The target was a polyubiquitin-like protein from Protostomia.

Target sequence: MNIFIFFTLVLLITKNADSMQIFVESQTGEIITLQVHPADTIESVKQQIQNEKGIPADQQKMIHRGYPLEDSLTLVDYNIKEESTLYLKN

Starting binder sequence: SSEEIEYLRDLYFNRQVALAGLIHALEVRAASPSVGPEEKEEIARQIRRAERDKEEARQINLALAAELKRRAAQQ

Co-folded model of the target and the binder:
Amino acid sequence: MNIFIFFTLVLLITKNADSMQIFVESQTGEIITLQVHPADTIESVKQQIQNEKGIPADQQKMIHRGYPLEDSLTLVDYNIKEESTLYLKN
Amino acid sequence: SSEEIEYLRDLYFNRQVALAGLIHALEVRAASPSVGPEEKEEIARQIRRAERDKEEARQINLALAAELKRRAAQQ
């Protein structure tokens, strides 16, 4: 195995071990599955949704555990974990 | 009408959001050291009921979305 390919595989495995899957349920009932990192901000999650679904980030209102989420805070700030469901109003 | 279905979808979506908030508030209450075992068990029953109600609201929302899709396909 080429040493560069091995290091690339280790980096990919390490990135996946740190990343987590969350679900975003839209008002239409569509469930959006996202691969995210706990250090990601809410703003970055909104941008990821815009990139994947075309919903403008500034029109997205994200809600978790009854709280609207602030753009500048992170997923870990809200204790959002693997398999969490967030709600999206747009 | 499709407008009525959209209204009901929004209503049941907001119900899901409200029940998620209620479940979290109940979980916080149950974790309080001032809450004894009998109250914790009552809170656990309330959480289970709220979880069932939230899943029911989700299923209603999905059924309404499916009906809108069916009507769009018939036009």
């Amino acid at each position: 195995m080429n040493i560069f390919i091995f290091f690339t595989l280790v980096l990919l495995i390490t990135k996946n071990a740190d990343s987590m899957q969350i679900f975003v349920e839209s008002q239409t009932g569509e469930i959006i599955t996202l691969q995210v990192h706990p250090a990601d901000t809410i703003e970055s999650v909104k941008q990821q949704i815009q990139n994947e679904k075309g919903i403008p980030a500034d029109q997205q209102k994200m809600i978790h555990r009854g709280y609207p989420l602030e753009d500048s805070l992170t997923l870990v700030d809200y204790n959002i974990k693997e398999e969490s469901t967030l709600y999206l109003k747009n | 009408s499709s407008e009525e279905i959209e209204y009901l979808r929004d209503l049941y979506f907001n119900r899901q959001v409200a029940l998620a908030g209620l479940i979290h508030a109940l979980e916080v209450r149950a974790a309080s050291p001032s809450v004894g075992p009998e109250e914790k068990e009552e809170i656990a029953r309330q959480i289970r009921r709220a979880e069932r109600d939230k899943e029911e609201a989700r299923q209603i929302n999905l059924a309404l979305a499916a009906e809108l899709k069916r009507r769009a396909a018939q036009q």

All structures and effects on binding described here were computed predictions, not measurements.

Round 1 changed leucine 62 to glutamine in the binder's second helix, where the leucine had rested against the target's Gly29. The variant ranked lower than the starting design, which remained the reference. No reliable binding pose emerged. Glycine leaves the backbone exposed for a neighbor to cover, and a polar amide probably did this less well than leucine.

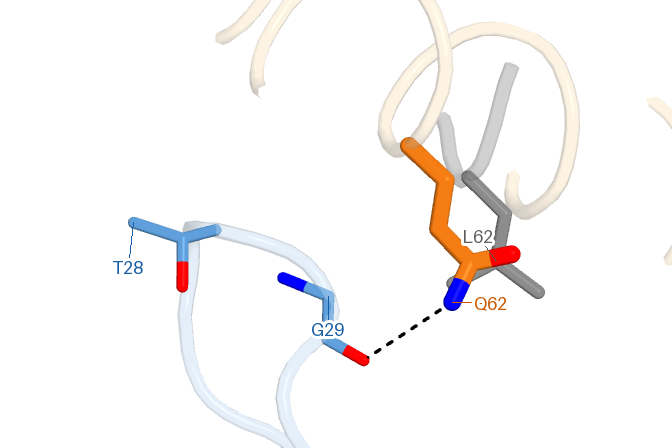
Leucine 62 to glutamine near the target's Thr28 and Gly29, with the old side chain gray, the new one orange and target residues blue. The close-ups each come from a single predicted structure, whose polar contacts are dashed; a bond that most other predictions lack is treated as absent in the text.

Round 2 paired asparagine 61 to serine with alanine 65 to methionine, both in the second helix. The asparagine had grazed the target's Gln27, Thr28 and Gly29, and the alanine only Thr28. The pair underperformed in silico. Its placement was uncertain, and such faint original contacts offered little explanation.

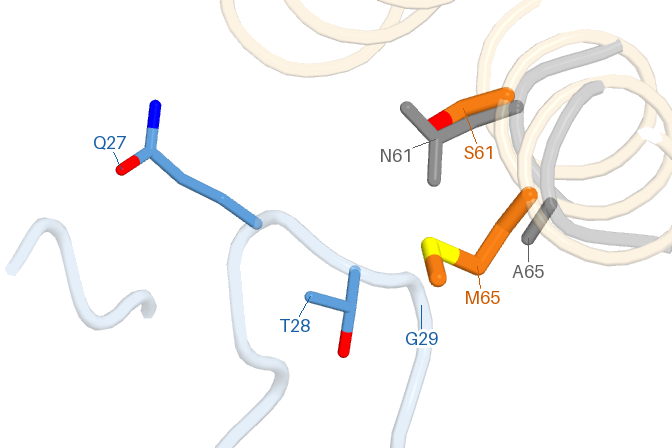
Asparagine 61 to serine and alanine 65 to methionine, overlaid on the earlier pose beside target residues Gln27, Thr28 and Gly29.

In round 3, the second helix received lysine 54 to arginine and arginine 58 to lysine. Lys54 had brushed the target's Tyr87, while Arg58 had leaned on its Glu25. This exchange ranked lower and yielded no dependable pose. Net charge was unchanged, so the shape or placement of the charged groups presumably mattered.

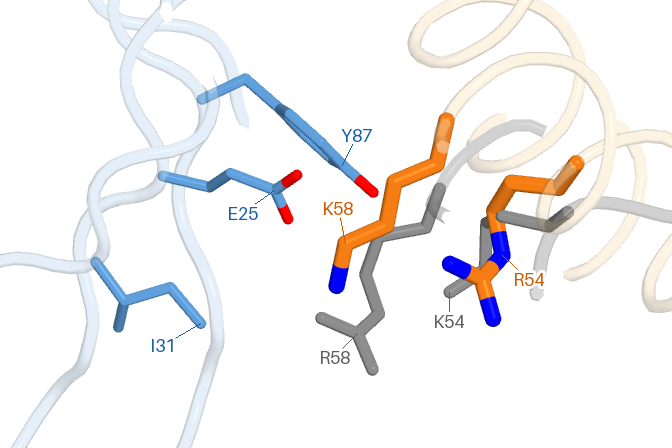
Lysine 54 to arginine and arginine 58 to lysine, with the target's Glu25, Ile31 and Tyr87.

Round 4 altered the first helix with arginine 9 to valine and phenylalanine 13 to leucine. The arginine had hydrogen-bonded to the backbone of the target's Gln27, and the phenylalanine had lain across target residues Ser26, Gln27, Tyr87, Leu88 and Lys89. The design underperformed in silico and could not be placed with confidence. Valine has no side-chain hydrogen-bond donor and leucine lacks a broad ring, so either loss could have been responsible.

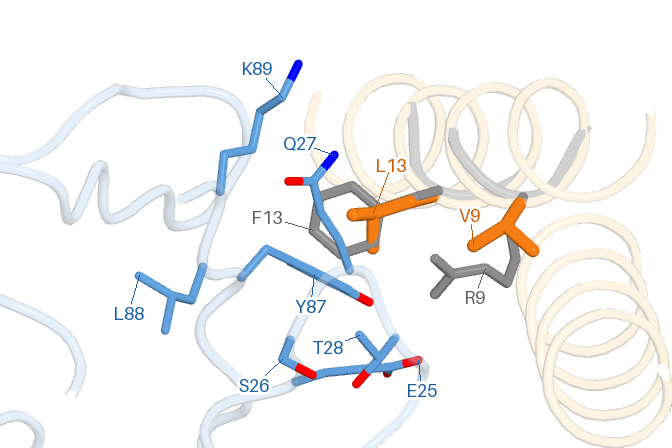
Arginine 9 to valine and phenylalanine 13 to leucine, overlaid on the earlier pose by the target's Gln27, Tyr87 and Lys89.

Farther along that helix, round 5 introduced glycine 21 to glutamine and histidine 24 to aspartate. The glycine had skimmed the target's Arg65 and Gly66, and the histidine had packed against Arg65. The result ranked lower, with no trustworthy pose. An acid near arginine might look attractive, but losing the ring or crowding the target's loop may have outweighed any attraction.

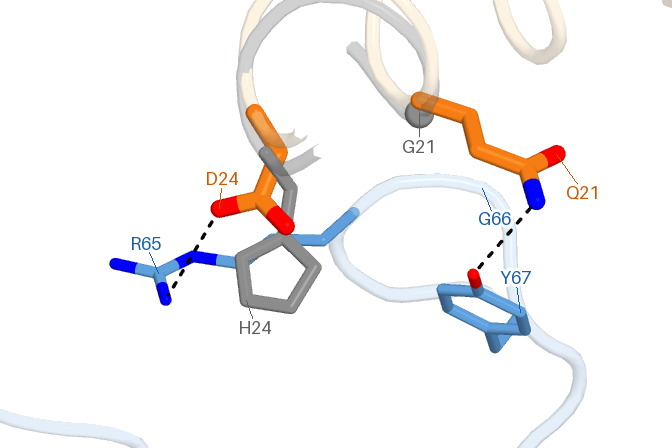
Glycine 21 to glutamine and histidine 24 to aspartate beside the target's Arg65, Gly66 and Tyr67.

Round 6 made a single substitution in the first helix, asparagine 14 to aspartate, at a residue that had hydrogen-bonded to the target's Lys89. This variant outperformed the reference in silico and replaced it. The hydrogen bond became a salt bridge. Because the two side chains are nearly the same shape, the gain most likely came from placing a negative charge beside the lysine.

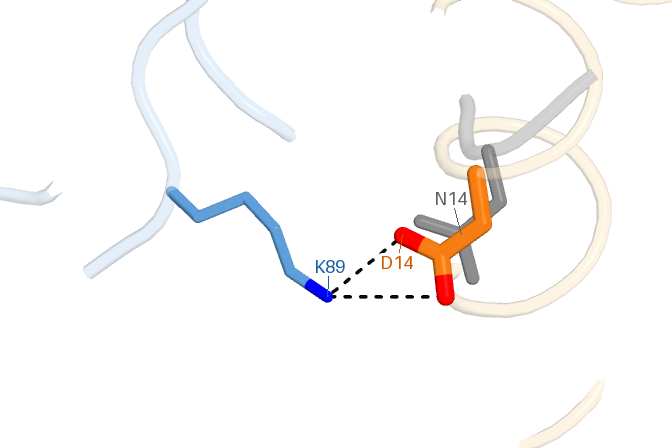
Asparagine 14 to aspartate next to the target's Lys89.

Round 7 combined lysine 54 to alanine with asparagine 61 to histidine. In the reference, Lys54 had lightly touched the target's Tyr87, and Asn61 had hydrogen-bonded to the backbone of its Gln27. The design ranked far higher, and both substitutions were carried forward. His61 kept the backbone bond, while Ala54 had no lasting target contact. Elsewhere, the binder's Arg58 gained a salt bridge to the target's Glu25, and its Arg9 and Asp10 packed against the target's Thr28 and Gln27, respectively. The helices seemed better seated, though neither substitution could be credited alone.

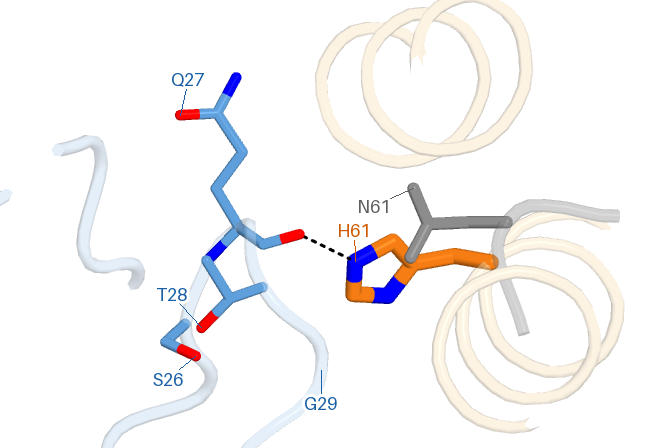
Asparagine 61 to histidine alongside target residues Ser26 to Gly29.

In round 8, the first helix took aspartate 10 to asparagine and alanine 20 to serine. The aspartate had rested on the target's Gln27, and the alanine had only just reached its Arg65 and Tyr87. The pair ranked higher and became the new reference. Asn10 stayed against Gln27, and Ser20 now packed against Tyr87. That closer fit may have helped, as may a neutral amide beside the target's glutamine.

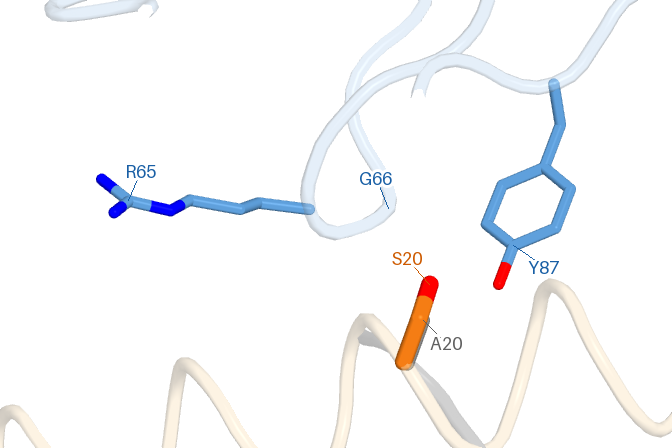
Alanine 20 to serine with the target's Arg65, Gly66 and Tyr87.

Round 9 tested valine 17 to threonine with alanine 65 to isoleucine. The valine, in the first helix, had nestled against the target's Ile63 and Tyr87, while the alanine had grazed its Thr28 and Gly29. The variant underperformed badly in silico and lacked a credible pose. Threonine resembles valine in shape but may have brought a hydroxyl into a nonpolar patch. Added bulk at position 65 was another possible cause.

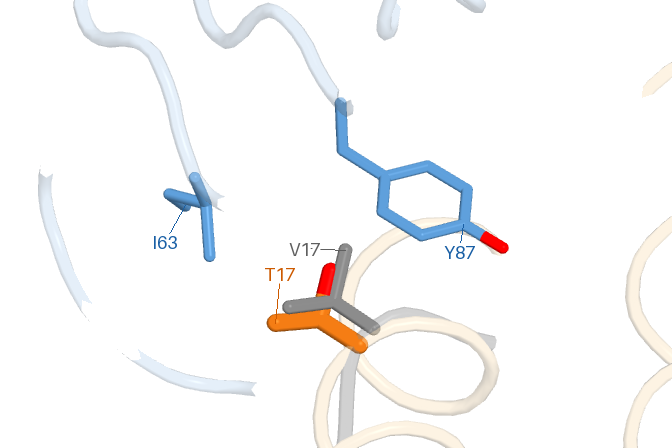
Valine 17 to threonine, overlaid on the earlier pose near the target's Ile63 and Tyr87.

Round 10 brought histidine 24 to methionine and arginine 58 to glutamine. The histidine had lain against the target's Arg65, and the arginine had both packed and formed a salt bridge with its Glu25. The design ranked much lower. Met24 touched the target's Arg65 and Tyr67, and Gln58 kept the packing but offered Glu25 only a neutral hydrogen bond. The binder's Phe13 also lost the target's Leu88. New contacts, including a salt bridge from binder Glu27 to target Arg65, apparently did not make up for these losses.

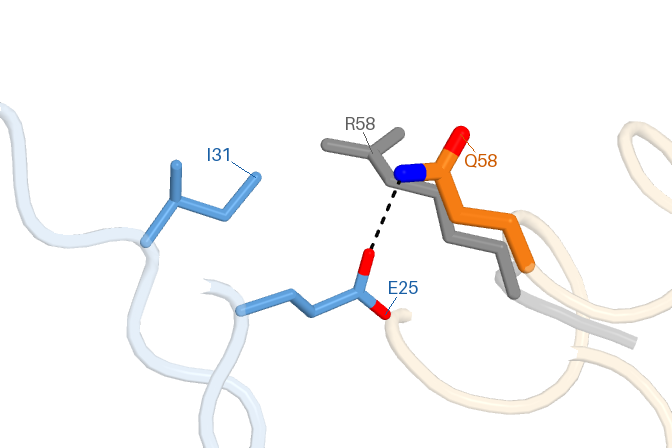
Arginine 58 to glutamine with the target's Glu25 and Ile31.

The substitutions in round 11 were glutamine 16 to alanine and glycine 21 to aspartate. The glutamine, in the first helix, had hydrogen-bonded to the target's Glu25 and packed against its Tyr87, while the glycine had skirted its Arg65 and Gly66. This variant fell far lower in the ranking. The binder shifted, bringing Ala16 onto the target's Tyr67 and leaving Asp21 without a steady partner. Its Arg9 lost the target's Gln27 and Thr28, and its Phe13 lost Leu88. Removing an anchor or filling the space left by glycine could have caused the move.

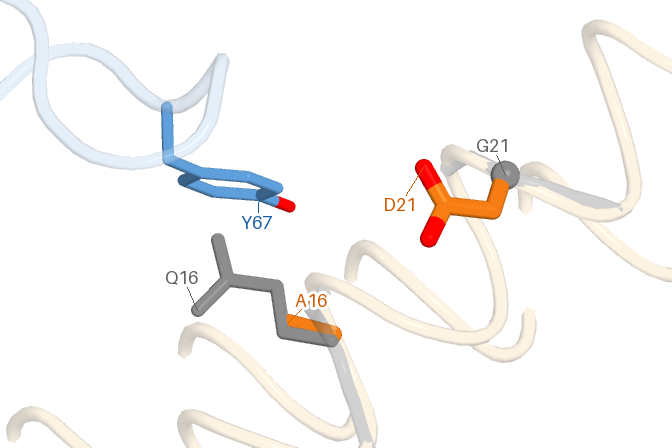
Glutamine 16 to alanine and glycine 21 to aspartate near the target's Tyr67, with the old binder overlaid on the new pose.

Round 12 changed only histidine 24 to phenylalanine, replacing the ring that had rested on the target's Arg65. The variant ranked about level with the reference and was not adopted. Phe24 kept that contact and also reached the target's Tyr67. Either flat ring seemed able to lie against the arginine, and the added contact brought no evident benefit.

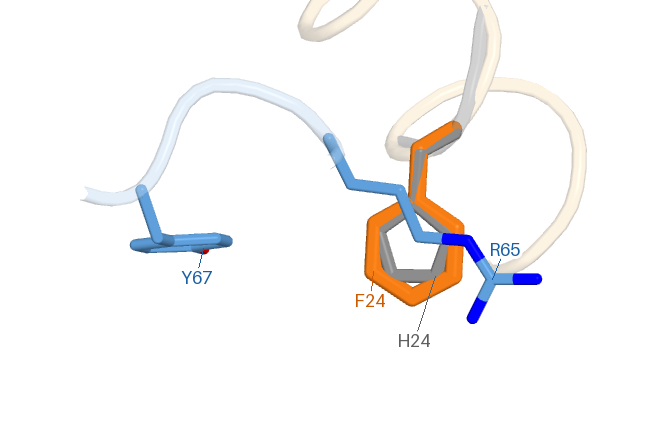
Histidine 24 to phenylalanine beside the target's Arg65 and Tyr67.

Round 13 joined arginine 9 to threonine with asparagine 10 to glycine. The arginine had bonded to the backbone of the target's Gln27 and packed against its Thr28, and the asparagine had pressed on Gln27. The design underperformed by a wide margin in silico. Both replacements made only glancing contact with Gln27, probably being too short to hold this loop. Glycine may also have loosened the helix.

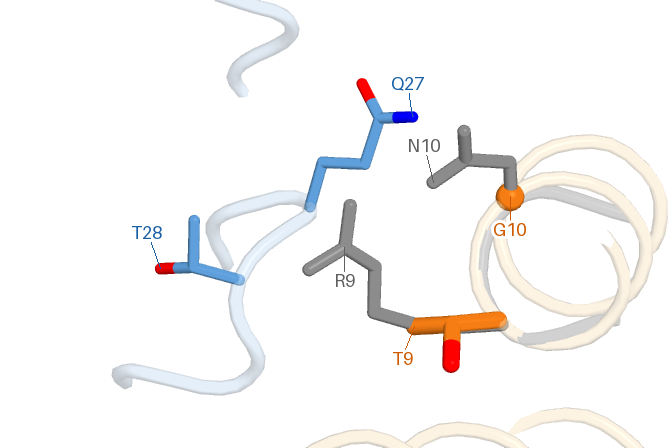
Arginine 9 to threonine and asparagine 10 to glycine by the target's Gln27 and Thr28.

For round 14, the substitutions were histidine 24 to arginine and leucine 62 to alanine, at residues that had covered the target's Arg65 and Gly29, respectively. Together they ranked lower. Arg24 hydrogen-bonded to the backbone of the target's Arg65 and packed against it and Tyr67, but Ala62 had no persistent contact. Uncovering Gly29 was a plausible cause, consistent with round 1, although bringing two arginines together may also have carried a cost.

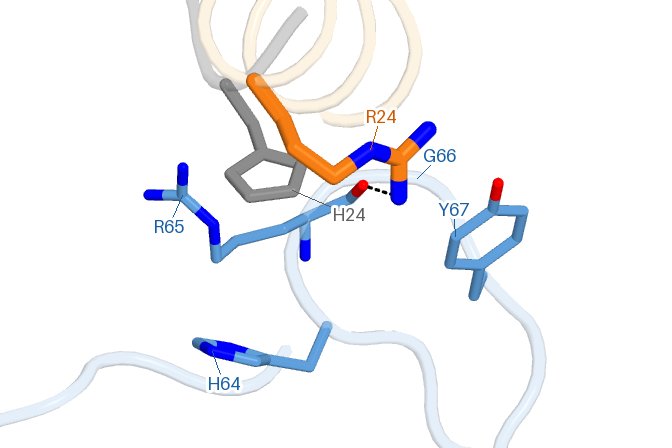
Histidine 24 to arginine along target residues His64 to Tyr67.

Round 15 made the substitutions asparagine 10 to histidine and phenylalanine 13 to asparagine. The asparagine had sat against the target's Gln27, and the phenylalanine had spanned the target's surface from Ser26 and Gln27 to Tyr87, Leu88 and Lys89. The variant ranked far lower, with no convincing pose. A small amide probably could not replace the broad nonpolar ring, and histidine may have been too bulky at position 10.

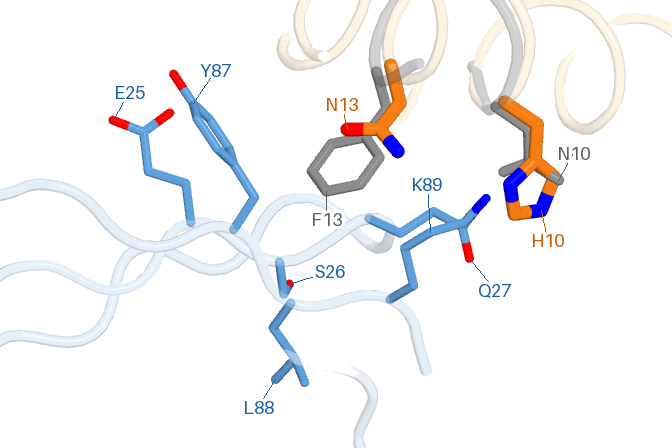
Asparagine 10 to histidine and phenylalanine 13 to asparagine, overlaid on the earlier pose near the target's Gln27, Tyr87 and Lys89.

In round 16, asparagine 10 to aspartate accompanied glutamine 16 to tryptophan. The asparagine had contacted the target's Gln27, and the glutamine its Glu25 and Tyr87. The pair underperformed heavily in silico. Asp10 still met Gln27, and Trp16 packed against the target's Glu25, Thr85 and Tyr87 without the former hydrogen bond. The binder's Arg9 lost its backbone bond, and its Phe13 and Arg58 lost some packing. The large indole may have pried the interface apart, though the restored charge could have contributed.

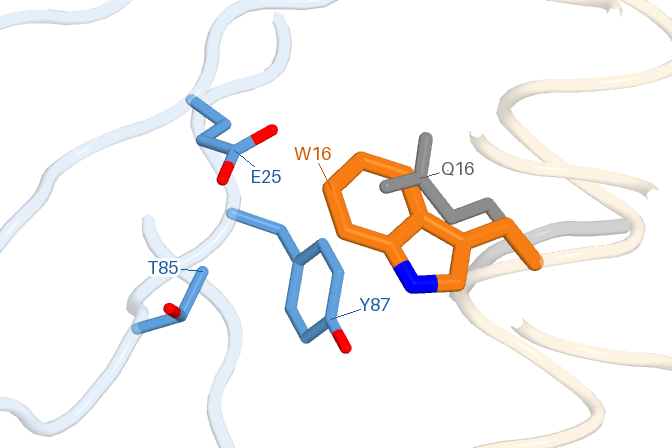
Glutamine 16 to tryptophan with the target's Glu25, Thr85 and Tyr87.

Round 17 tried phenylalanine 13 to histidine with histidine 24 to threonine. The phenylalanine had covered the patch around the target's Gln27 and Tyr87, and the histidine had leaned on its Arg65. The design ranked much lower, and its pose was unresolved. A smaller, more polar ring may have been inadequate at position 13, but the loss of the ring at 24 confounded that reading.

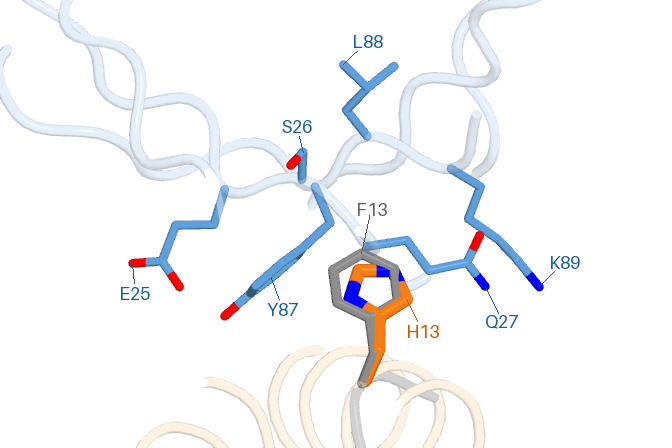
Phenylalanine 13 to histidine, overlaid on the earlier pose among the target's Ser26, Gln27, Tyr87, Leu88 and Lys89.

Round 18 changed asparagine 10 to glutamine, lengthening the side chain that had packed against the target's Gln27. On its own, this substitution ranked far lower. Gln10 only brushed Gln27, which the binder's Arg9 now packed against. The binder's His61 lost its backbone hydrogen bond, and its Arg58 lost packing with the target's Glu25. An extra methylene apparently disturbed the fit of both helices.

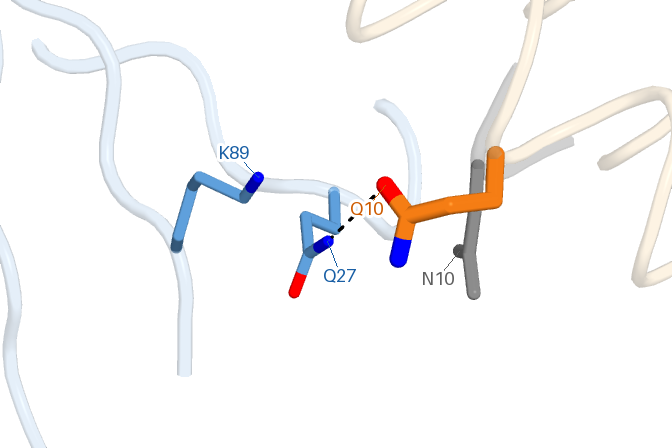
Asparagine 10 to glutamine with the target's Gln27 and Lys89.

The best design overall was the reference from round 8, which carried Asn10, Asp14, Ser20, Ala54 and His61. It ranked far higher than the starting binder, and its interface was predicted with confidence.

Final binder sequence: SSEEIEYLRNLYFDRQVALSGLIHALEVRAASPSVGPEEKEEIARQIRRAERDAEEARQIHLALAAELKRRAAQQ

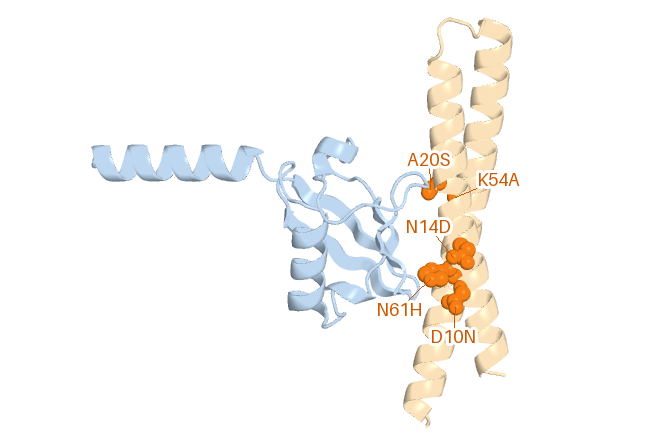
The final complex, with the target pale blue, the binder pale orange and side chains that differ from the start as orange spheres.

The predictions favored a binder with a nonpolar center, where Phe13 spanned the target's two neighboring segments around Gln27 and Tyr87, and Val17 met its Ile63 and Tyr87. Around this center they favored complementary polar groups: Asp14 for the target's Lys89, and Arg58 and Gln16 for its Glu25. The target's stretch from Gln27 to Gly29 was best served by backbone hydrogen bonds from Arg9 and His61, a compact Asn10 and a nonpolar Leu62. Small residues at binder positions 20 and 54 accompanied the gains, and either histidine or phenylalanine suited position 24.

The clearest things to avoid, according to the predictions, were glutamines at binder positions 10 and 62, each tested alone. Paired substitutions argued more tentatively against shrinking Arg9 or Phe13, making position 17 polar, replacing Gln16 or Arg58, and enlarging Gly21 or Ala65. Extra contacts around the target's Tyr67 never raised the ranking, and the favored designs kept their hold on its Glu25, Gln27, Tyr87 and Lys89.